# Mutational analysis of a minibinder against Tlet_0999

The target is the nucleoid-associated protein Tlet_0999 from *Pseudothermotoga lettingae*. Its site comprises two helical stretches, bearing hydrophobic and charged side chains, and a nonpolar C-terminal tail.

Target sequence: MKKIKGFGGKSYGKIDKSSGFEQIQQKMRDEIEKLENSFENIEVSSTSGGGAVKVTAKCNYEIVSIEYEDSLLEDREMFNDLIVAAINEALREVTKKREEELSKIVGLSGLPGL

Starting 70-residue minibinder: SEEEIENLSPAELMKELDRVLREYMKESGASEEEAKEYLEFLKEFDPEIIRIFLRMLKKSLKKMKKKKKQ

Modelled complex:
């Protein structure tokens, strides 16, 4: 039981405050879910060795491709080092992009002082 | 600091969120009841999102305290 169309106005004030906060909460849940589902469609790329290695990753942390200059195959240790460097940089870019996008939604939280 | 937030265990993260959110809400003029409502809401989210909230709250809280010193 609960909804009474009351005279005297008490129900309106209380209900309005509750509804407003619940609407903000639901809006934020919806936006976060929508954004999480979109991350598989957002790509970032990073390079190492002055562009000798390029790694592309999705913002759901999936590595899509690794591209490299054939000359690197002549130096196994350098090749491995540059691959690792490019992957780690790509993962940092994914984390940065996720935080940037999620922070926009968090800013809609309704917290006073923003 | 921000580095400390990344290293918090899940339990530590929740305790820090509770502490910082309550301080933030108090400094912003909000009631204890409002702080409790927001805390219950924020607990629904994954740690990644909670860390983002916590970073934003700490940054804003620093800014508020810096203004009061001047």
């Amino acid at each position: 039981m609960k909804k009474i169309k009351g005279f005297g106005g008490k129900s309106y004030g209380k209900i309005d405050k509750s509804s407003g906060f619940e609407q903000i909460q639901q809006k934020m849940r919806d936006e976060i879910e929508k954004l999480e589902n979109s991350f598989e469609n957002i790509e970032v790329s990073s390079t190492s060795g002055g562009g000798a290695v390029k790694v592309t990753a999705k913002c759901n942390y999936e590595i899509v491709s690794i591209e490299y200059e054939d000359s690197l195959l002549e130096d196994r240790e350098m090749f491995n080092d540059l691959i690792v460097a490019a992957i780690n940089e790509a993962l940092r870019e994914v984390t940065k992009k996720r935080e940037e996008e999620l922070s926009k939604i968090v800013g809609l939280s309704g917290l006073p002082g923003l | 600091s921000e580095e400390e937030i990344e290293n918090l265990s899940p339990a530590e993260l929740m305790k820090e969120l509770d502490r910082v959110l309550r301080e933030y809400m108090k400094e912003s003029g909000a009631s204890e009841e409002e702080a409790k409502e927001y805390l219950e809401f924020l607990k629904e989210f994954d740690p990644e999102i909670i860390r983002i909230f916590l970073r934003m709250l700490k940054k804003s809280l620093k800014k508020m305290k810096k203004k009061k010193k001047q």

All structures and outcomes below are computed from a structural model and, though plausible, have not been confirmed by experiment. Each variant is made from and compared with the baseline, the best design up to that point. Mutations always refer to the binder.

## 1. E37I and I52V

Glu37 in binder helix 3 rests against target Phe21, and Ile52 in helix 4 against target Glu99, Leu102 and Ser103. The variant is a better predicted binder and becomes the baseline. Ile37 still meets Phe21, while Val52 keeps the old contacts and adds target Val106. A nonpolar partner may suit the aromatic ring better, but either mutation could be responsible.

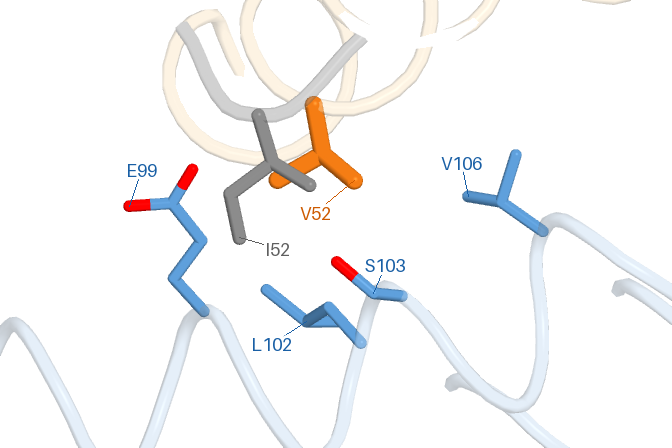
I52V beside target Glu99, Leu102, Ser103 and Val106, with the old side chain gray, the new one orange and target residues blue. Each close-up shows one of several predicted models, with close polar atoms joined by dashes; the description keeps to bonds found in a majority of the models.

## 2. I37N and Y38W

Ile37 and Tyr38 both touch target Phe21; Tyr38 also contacts target Gly110 and Leu111, hydrogen-bonding to the Gly110 backbone. Predicted binding is much weaker, and the baseline stands. The binder shifts, Asn37 has no stable contact, and Trp38 lies along target Gly110 to Pro112. Neither reaches Phe21, so lost cover for that ring is a plausible cause.

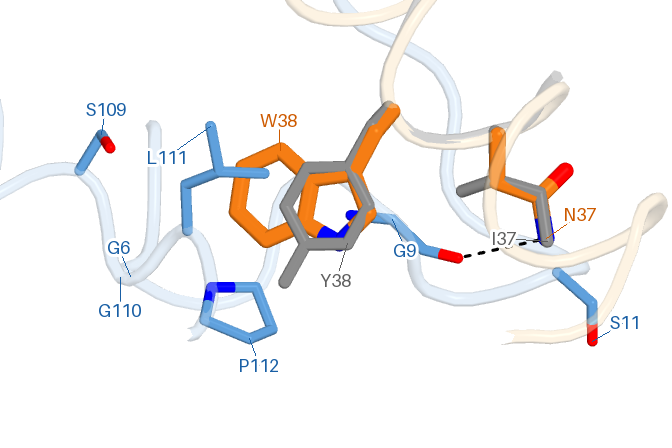
Y38W and I37N near target Gly6, Gly9, Ser11 and Ser109 to Pro112, with the old binder superposed on the new pose.

## 3. E48R and I49T

In helix 4, Glu48 forms a salt bridge with target Arg98, touches target Leu102 and lies near the like-charged target Glu36. Ile49 contacts target Ile32 and Leu102. Computed binding goes down sharply, and the pair is dropped. Arg48 meets target Tyr61 instead, Thr49 trades Ile32 for a hydrogen bond to Glu36, and binder Phe53 loses the tail. Both the broken salt bridge and reduced hydrophobic packing may contribute.

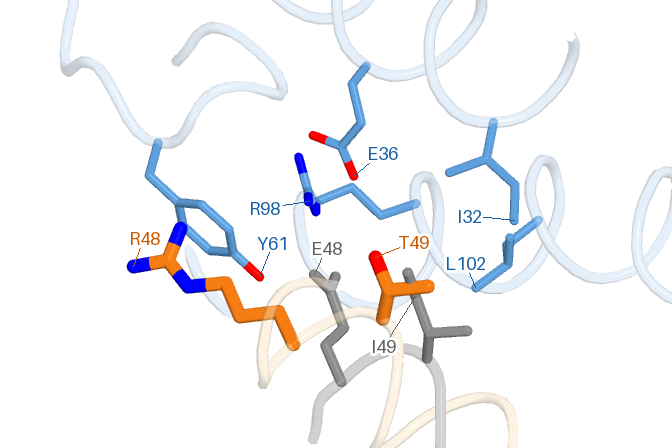
E48R and I49T with target Ile32, Glu36, Tyr61, Arg98 and Leu102.

## 4. Y24H and Y38W

Tyr24 in helix 2 touches target Pro112 and Leu114, hydrogen-bonding to the Pro112 backbone; Tyr38 spans target Phe21, Gly110 and Leu111. Together the mutations are predicted to stabilize the complex, and both are kept. His24 meets target Gly113 and Leu114, Trp38 spans target Ile24 and Ser109 to Pro112, and binder Ser28, Ala30 and Leu57 gain tail contacts. This broader grip may outweigh the lost tyrosine hydrogen bonds, and it suggests that tryptophan alone does not explain variant 2.

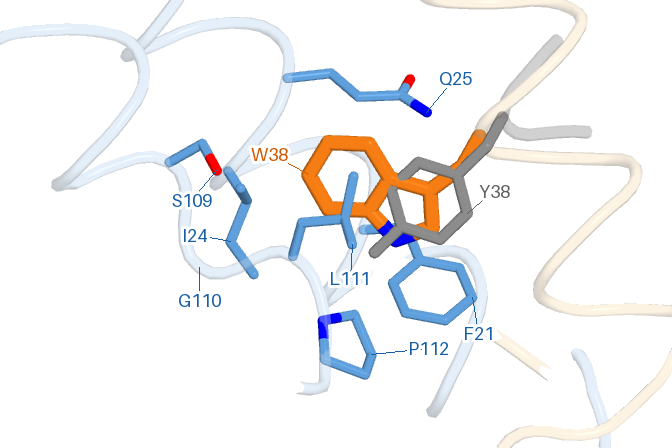
Y38W among target Phe21, Ile24, Gln25 and Ser109 to Pro112.

## 5. W38I and E44Q

Trp38 lies between target Ile24 and the tail, while Glu44, also in helix 3, forms a salt bridge with target Arg29. This variant is predicted to bind worse and is discarded. Gln44 holds Arg29 through a hydrogen bond, but Ile38 has no lasting contact, the pose changes and binder Met25 loses the tail. Isoleucine is probably too small here, though the lost charge may also count.

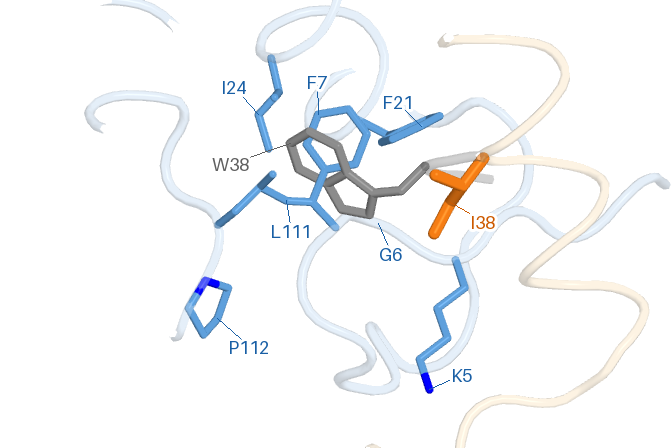
W38I with target Lys5 to Phe7, Phe21, Ile24, Leu111 and Pro112.

## 6. W38K and F41L

Trp38 holds the tail, and Phe41, a helical turn away, rests on target Gln25, Met28 and Arg29. The result is a far poorer predicted binder, leaving the baseline unchanged. The binder cannot be placed reliably, so its new contacts are unknown. A charge in a nonpolar pocket, combined with the removal of two aromatic side chains, could account for the loss.

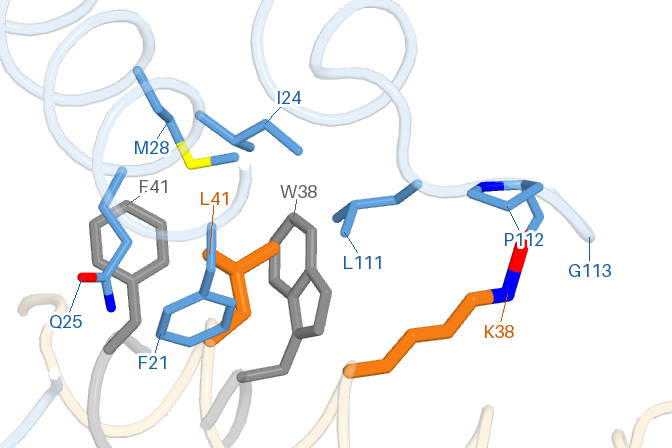
W38K and F41L with target Phe21, Ile24, Gln25, Met28 and Leu111 to Gly113.

## 7. I37E and M64V

Ile37 contacts target Phe21, whereas Met64 in helix 4 only grazes target Gly113. Predicted binding is weaker, and neither mutation is kept. Glu37 meets target Gly9 instead, Val64 has no persistent partner, and binder Ser28 and Ala30 lose interactions with target Pro112. This again suggests that Phe21 favors a hydrophobic neighbor, although M64V may contribute.

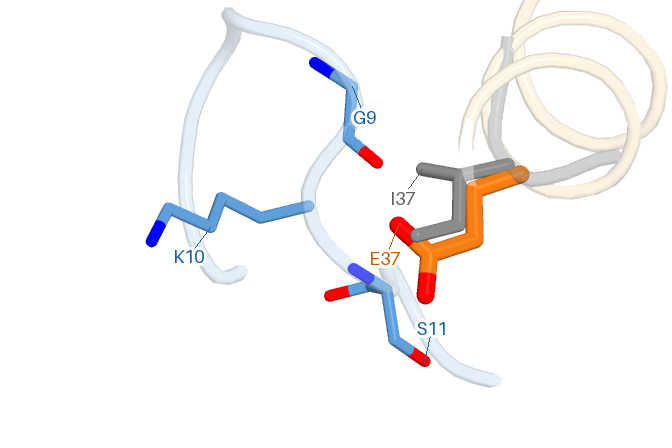
I37E near target Gly9, Lys10 and Ser11, with the old binder superposed on the new pose.

## 8. E2D and K69A

Glu2 and Lys69 sit at opposite ends of the binder chain, neither in regular contact with the target. Computed binding is essentially unchanged, so the baseline stays. Asp2 and Ala69 are similarly unengaged, which probably explains the neutral result.

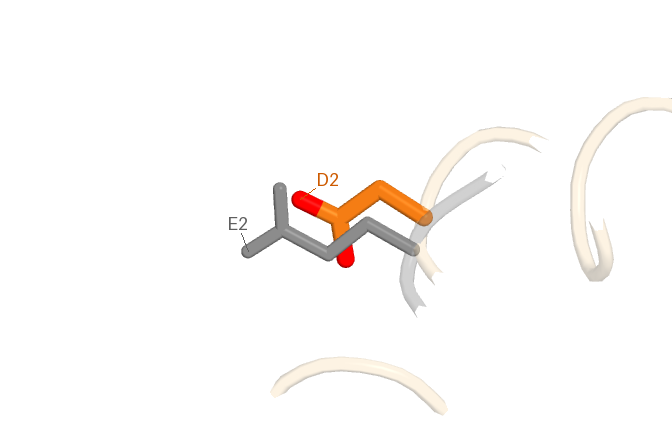
E2D, with no target residue near enough to be drawn.

## 9. S28T and E48T

Ser28 in helix 2 hydrogen-bonds to the backbone of target Pro112, and Glu48 engages target Arg98 and Leu102. The pair is predicted to destabilize the complex severely and is set aside. Thr28 touches Pro112 without the hydrogen bond, Thr48 disengages, and binder Val52 loses target Ser103 and Val106. As in variant 3, the missing salt bridge is a likely factor, but its effect is not isolated.

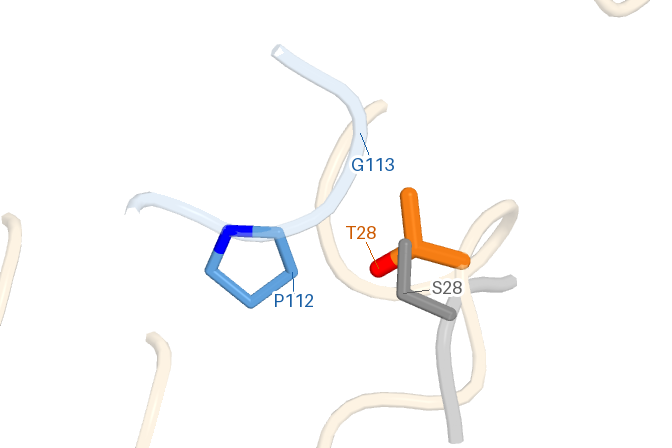
S28T beside target Pro112 and Gly113.

## 10. I37L and R55K

Ile37 lies against target Phe21, and Arg55 in helix 4 forms a salt bridge with target Glu99. Computed binding goes up, making this the new baseline. Leu37 and Lys55 keep the same partners, and binder Glu6 comes near the like-charged Glu99, so the contacts do not explain the gain.

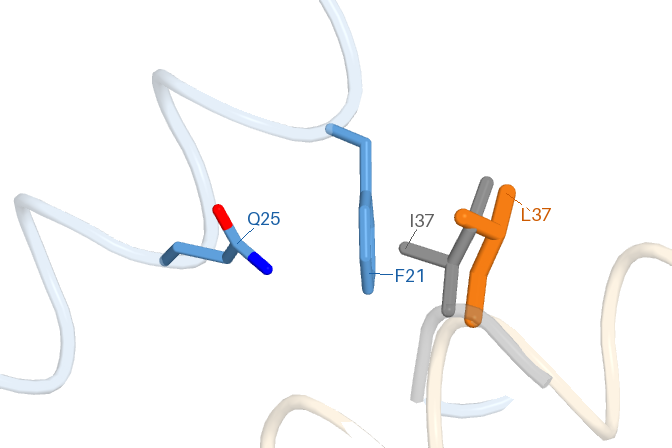
I37L beside target Phe21 and Gln25.

## 11. S28M and F41I

Binder Ser28 bonds to the target Pro112 backbone, and Phe41 covers target Gln25, Met28 and Arg29. The variant is predicted to bind about equally well and is not adopted. The new methionine touches target Pro112 and Gly113, while Ile41 meets target Phe21 and Gln25, its backbone hydrogen-bonding to the latter. Packing gained and lost elsewhere may roughly cancel.

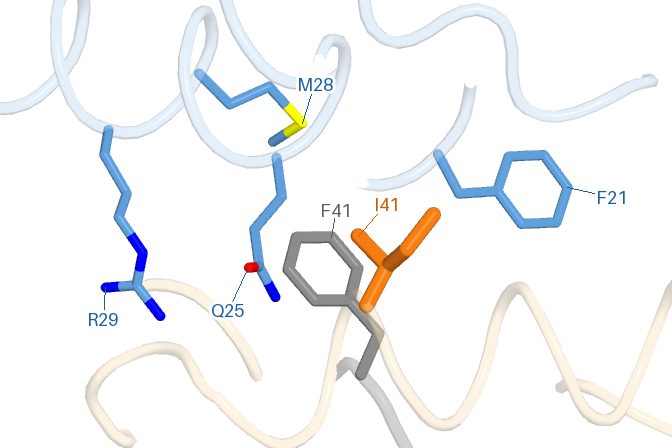
F41I with target Phe21, Gln25, Met28 and Arg29.

## 12. S28M and A30Y

Ser28 and the loop residue Ala30 both adjoin target Pro112. Predicted binding hardly changes, and the baseline is retained. Both replacements touch Pro112, and the methionine adds target Gly113. That gain may be offset by the lost serine hydrogen bond and reduced packing at binder His24, Met25 and Trp38.

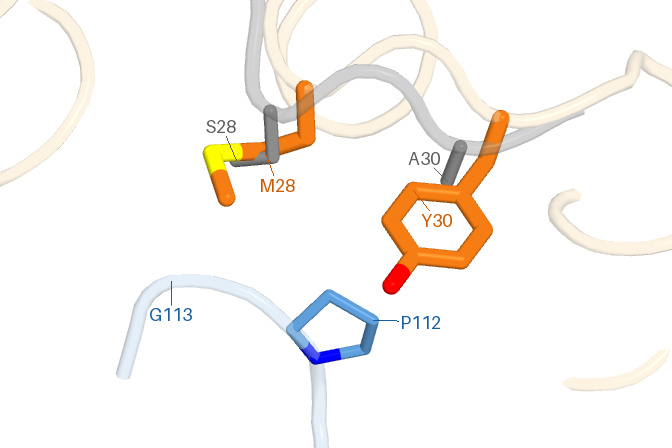
S28M and A30Y beside target Pro112 and Gly113.

## 13. L37I and E48H

Leu37 contacts target Phe21; Glu48 pairs with target Arg98 and touches target Leu102. This variant is predicted to bind far worse and is rejected. Ile37 keeps Phe21, while His48 hydrogen-bonds to target Glu36 and Arg98 but leaves Leu102. Because isoleucine serves in earlier baselines, E48H is the likelier main cause, suggesting that hydrogen bonds substitute poorly for the salt bridge.

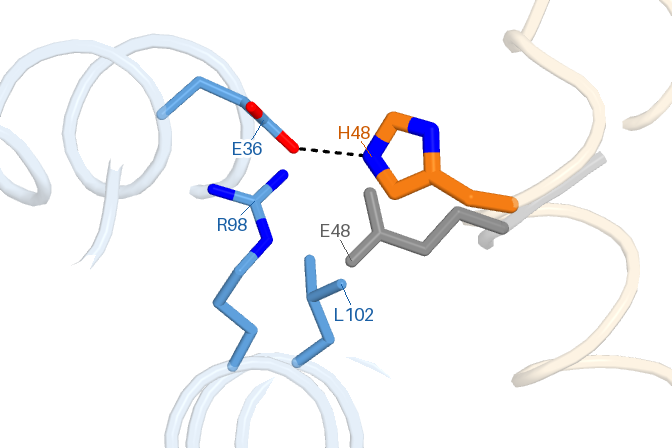
E48H with target Glu36, Arg98 and Leu102.

## 14. L57I and K63R

In helix 4, Leu57 rests on target Leu111, and Lys63 has no consistent partner. The variant is a comparable predicted binder and is not carried forward. Ile57 only brushes target Leu111 and Leu114, as Arg63 does target Gly113. Close packing at position 57 appears to matter little.

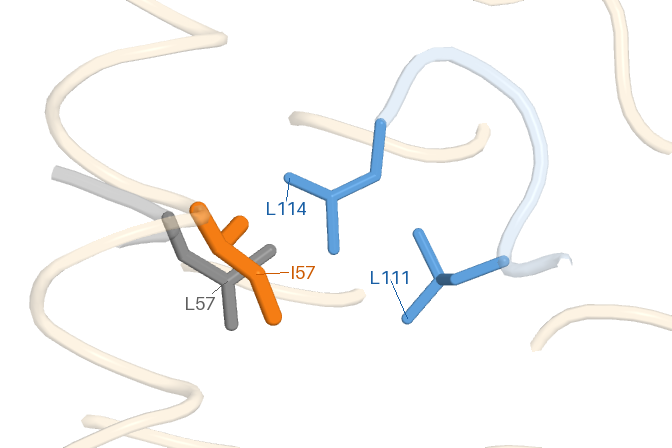
L57I near target Leu111 and Leu114.

## 15. K36E and L57I

Lys36 in helix 3 does not steadily engage the target, while Leu57 meets target Leu111. Computed binding stays about level, and the baseline holds. The new glutamate also lacks a partner, and Ile57 again skims the tail, suggesting that both positions are tolerant.

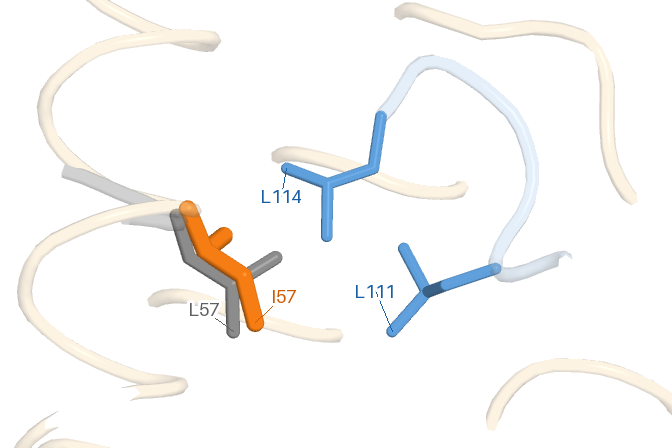
L57I alongside target Leu111 and Leu114.

## 16. K55E and S60E

Lys55 forms a salt bridge with target Glu99, and Ser60, farther along helix 4, hydrogen-bonds to the target Gly113 backbone. The mutations are predicted to destabilize the complex and are dropped. Glu55 loses its partner, Glu60 rests on target Leu114 instead, and binder Ser28 loses its hydrogen bond to the tail. Repulsion from Glu99 and the missing hydrogen bonds are both plausible causes.

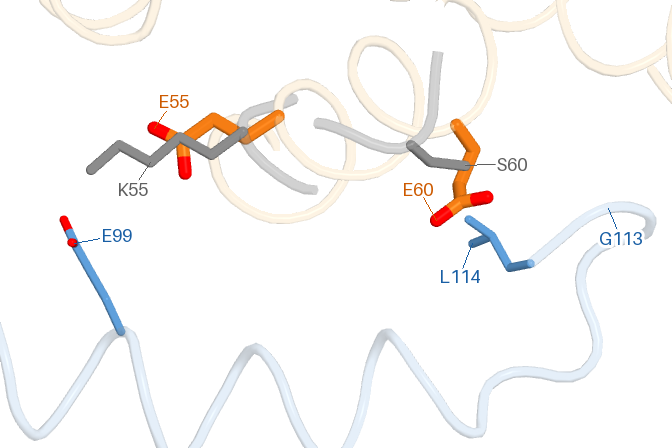
S60E and K55E with target Glu99, Gly113 and Leu114.

## Final design and target preferences

The best design is variant 10, which carries Y24H, E37L, Y38W, I52V and R55K and is a far better predicted binder than the starting design.

Final sequence: SEEEIENLSPAELMKELDRVLREHMKESGASEEEAKLWLEFLKEFDPEIIRVFLKMLKKSLKKMKKKKKQ

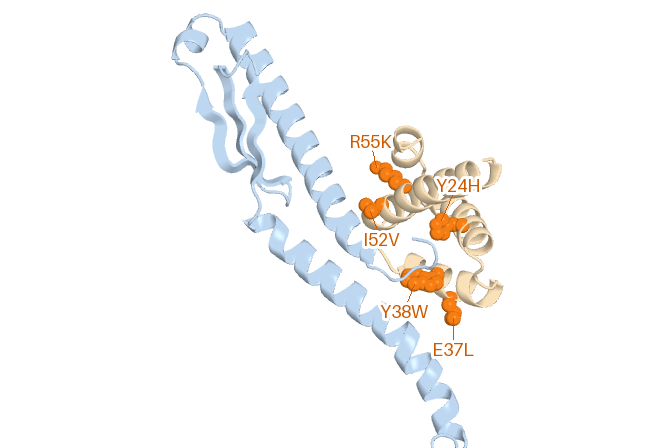
The final complex, with the target pale blue, the binder pale orange and side chains that differ from the start as orange spheres.

The predictions favor a hydrophobic face that engages the target's helices and tail together, although paired mutations leave individual contributions uncertain. Binder position 38 suits a large aromatic residue, with tryptophan reaching from target Phe21 and Ile24 to the tail, and position 37 suits leucine or isoleucine against Phe21. Binder Phe41, Phe45, Ile49, Val52, Phe53 and Met56 cover the target helices, while binder Leu21, His24 and Met25 line the tail and Ser28 and Ser60 hydrogen-bond to its backbone.

Around this face, the predictions favor complementary charges: binder Glu44 opposite target Arg29, a basic residue at 55 opposite target Glu99, and especially Glu48 opposite target Arg98, since every replacement tried at 48 accompanies a large predicted loss. Binder positions 2, 36, 57, 63 and 69 accept the changes tested, and some nonpolar or aromatic swaps at 28, 30 and 41 appear neutral. The changes to avoid are replacing Glu48, placing a polar or acidic residue at 37, putting a smaller aliphatic or charged residue at 38, and probably reversing the charge at 55.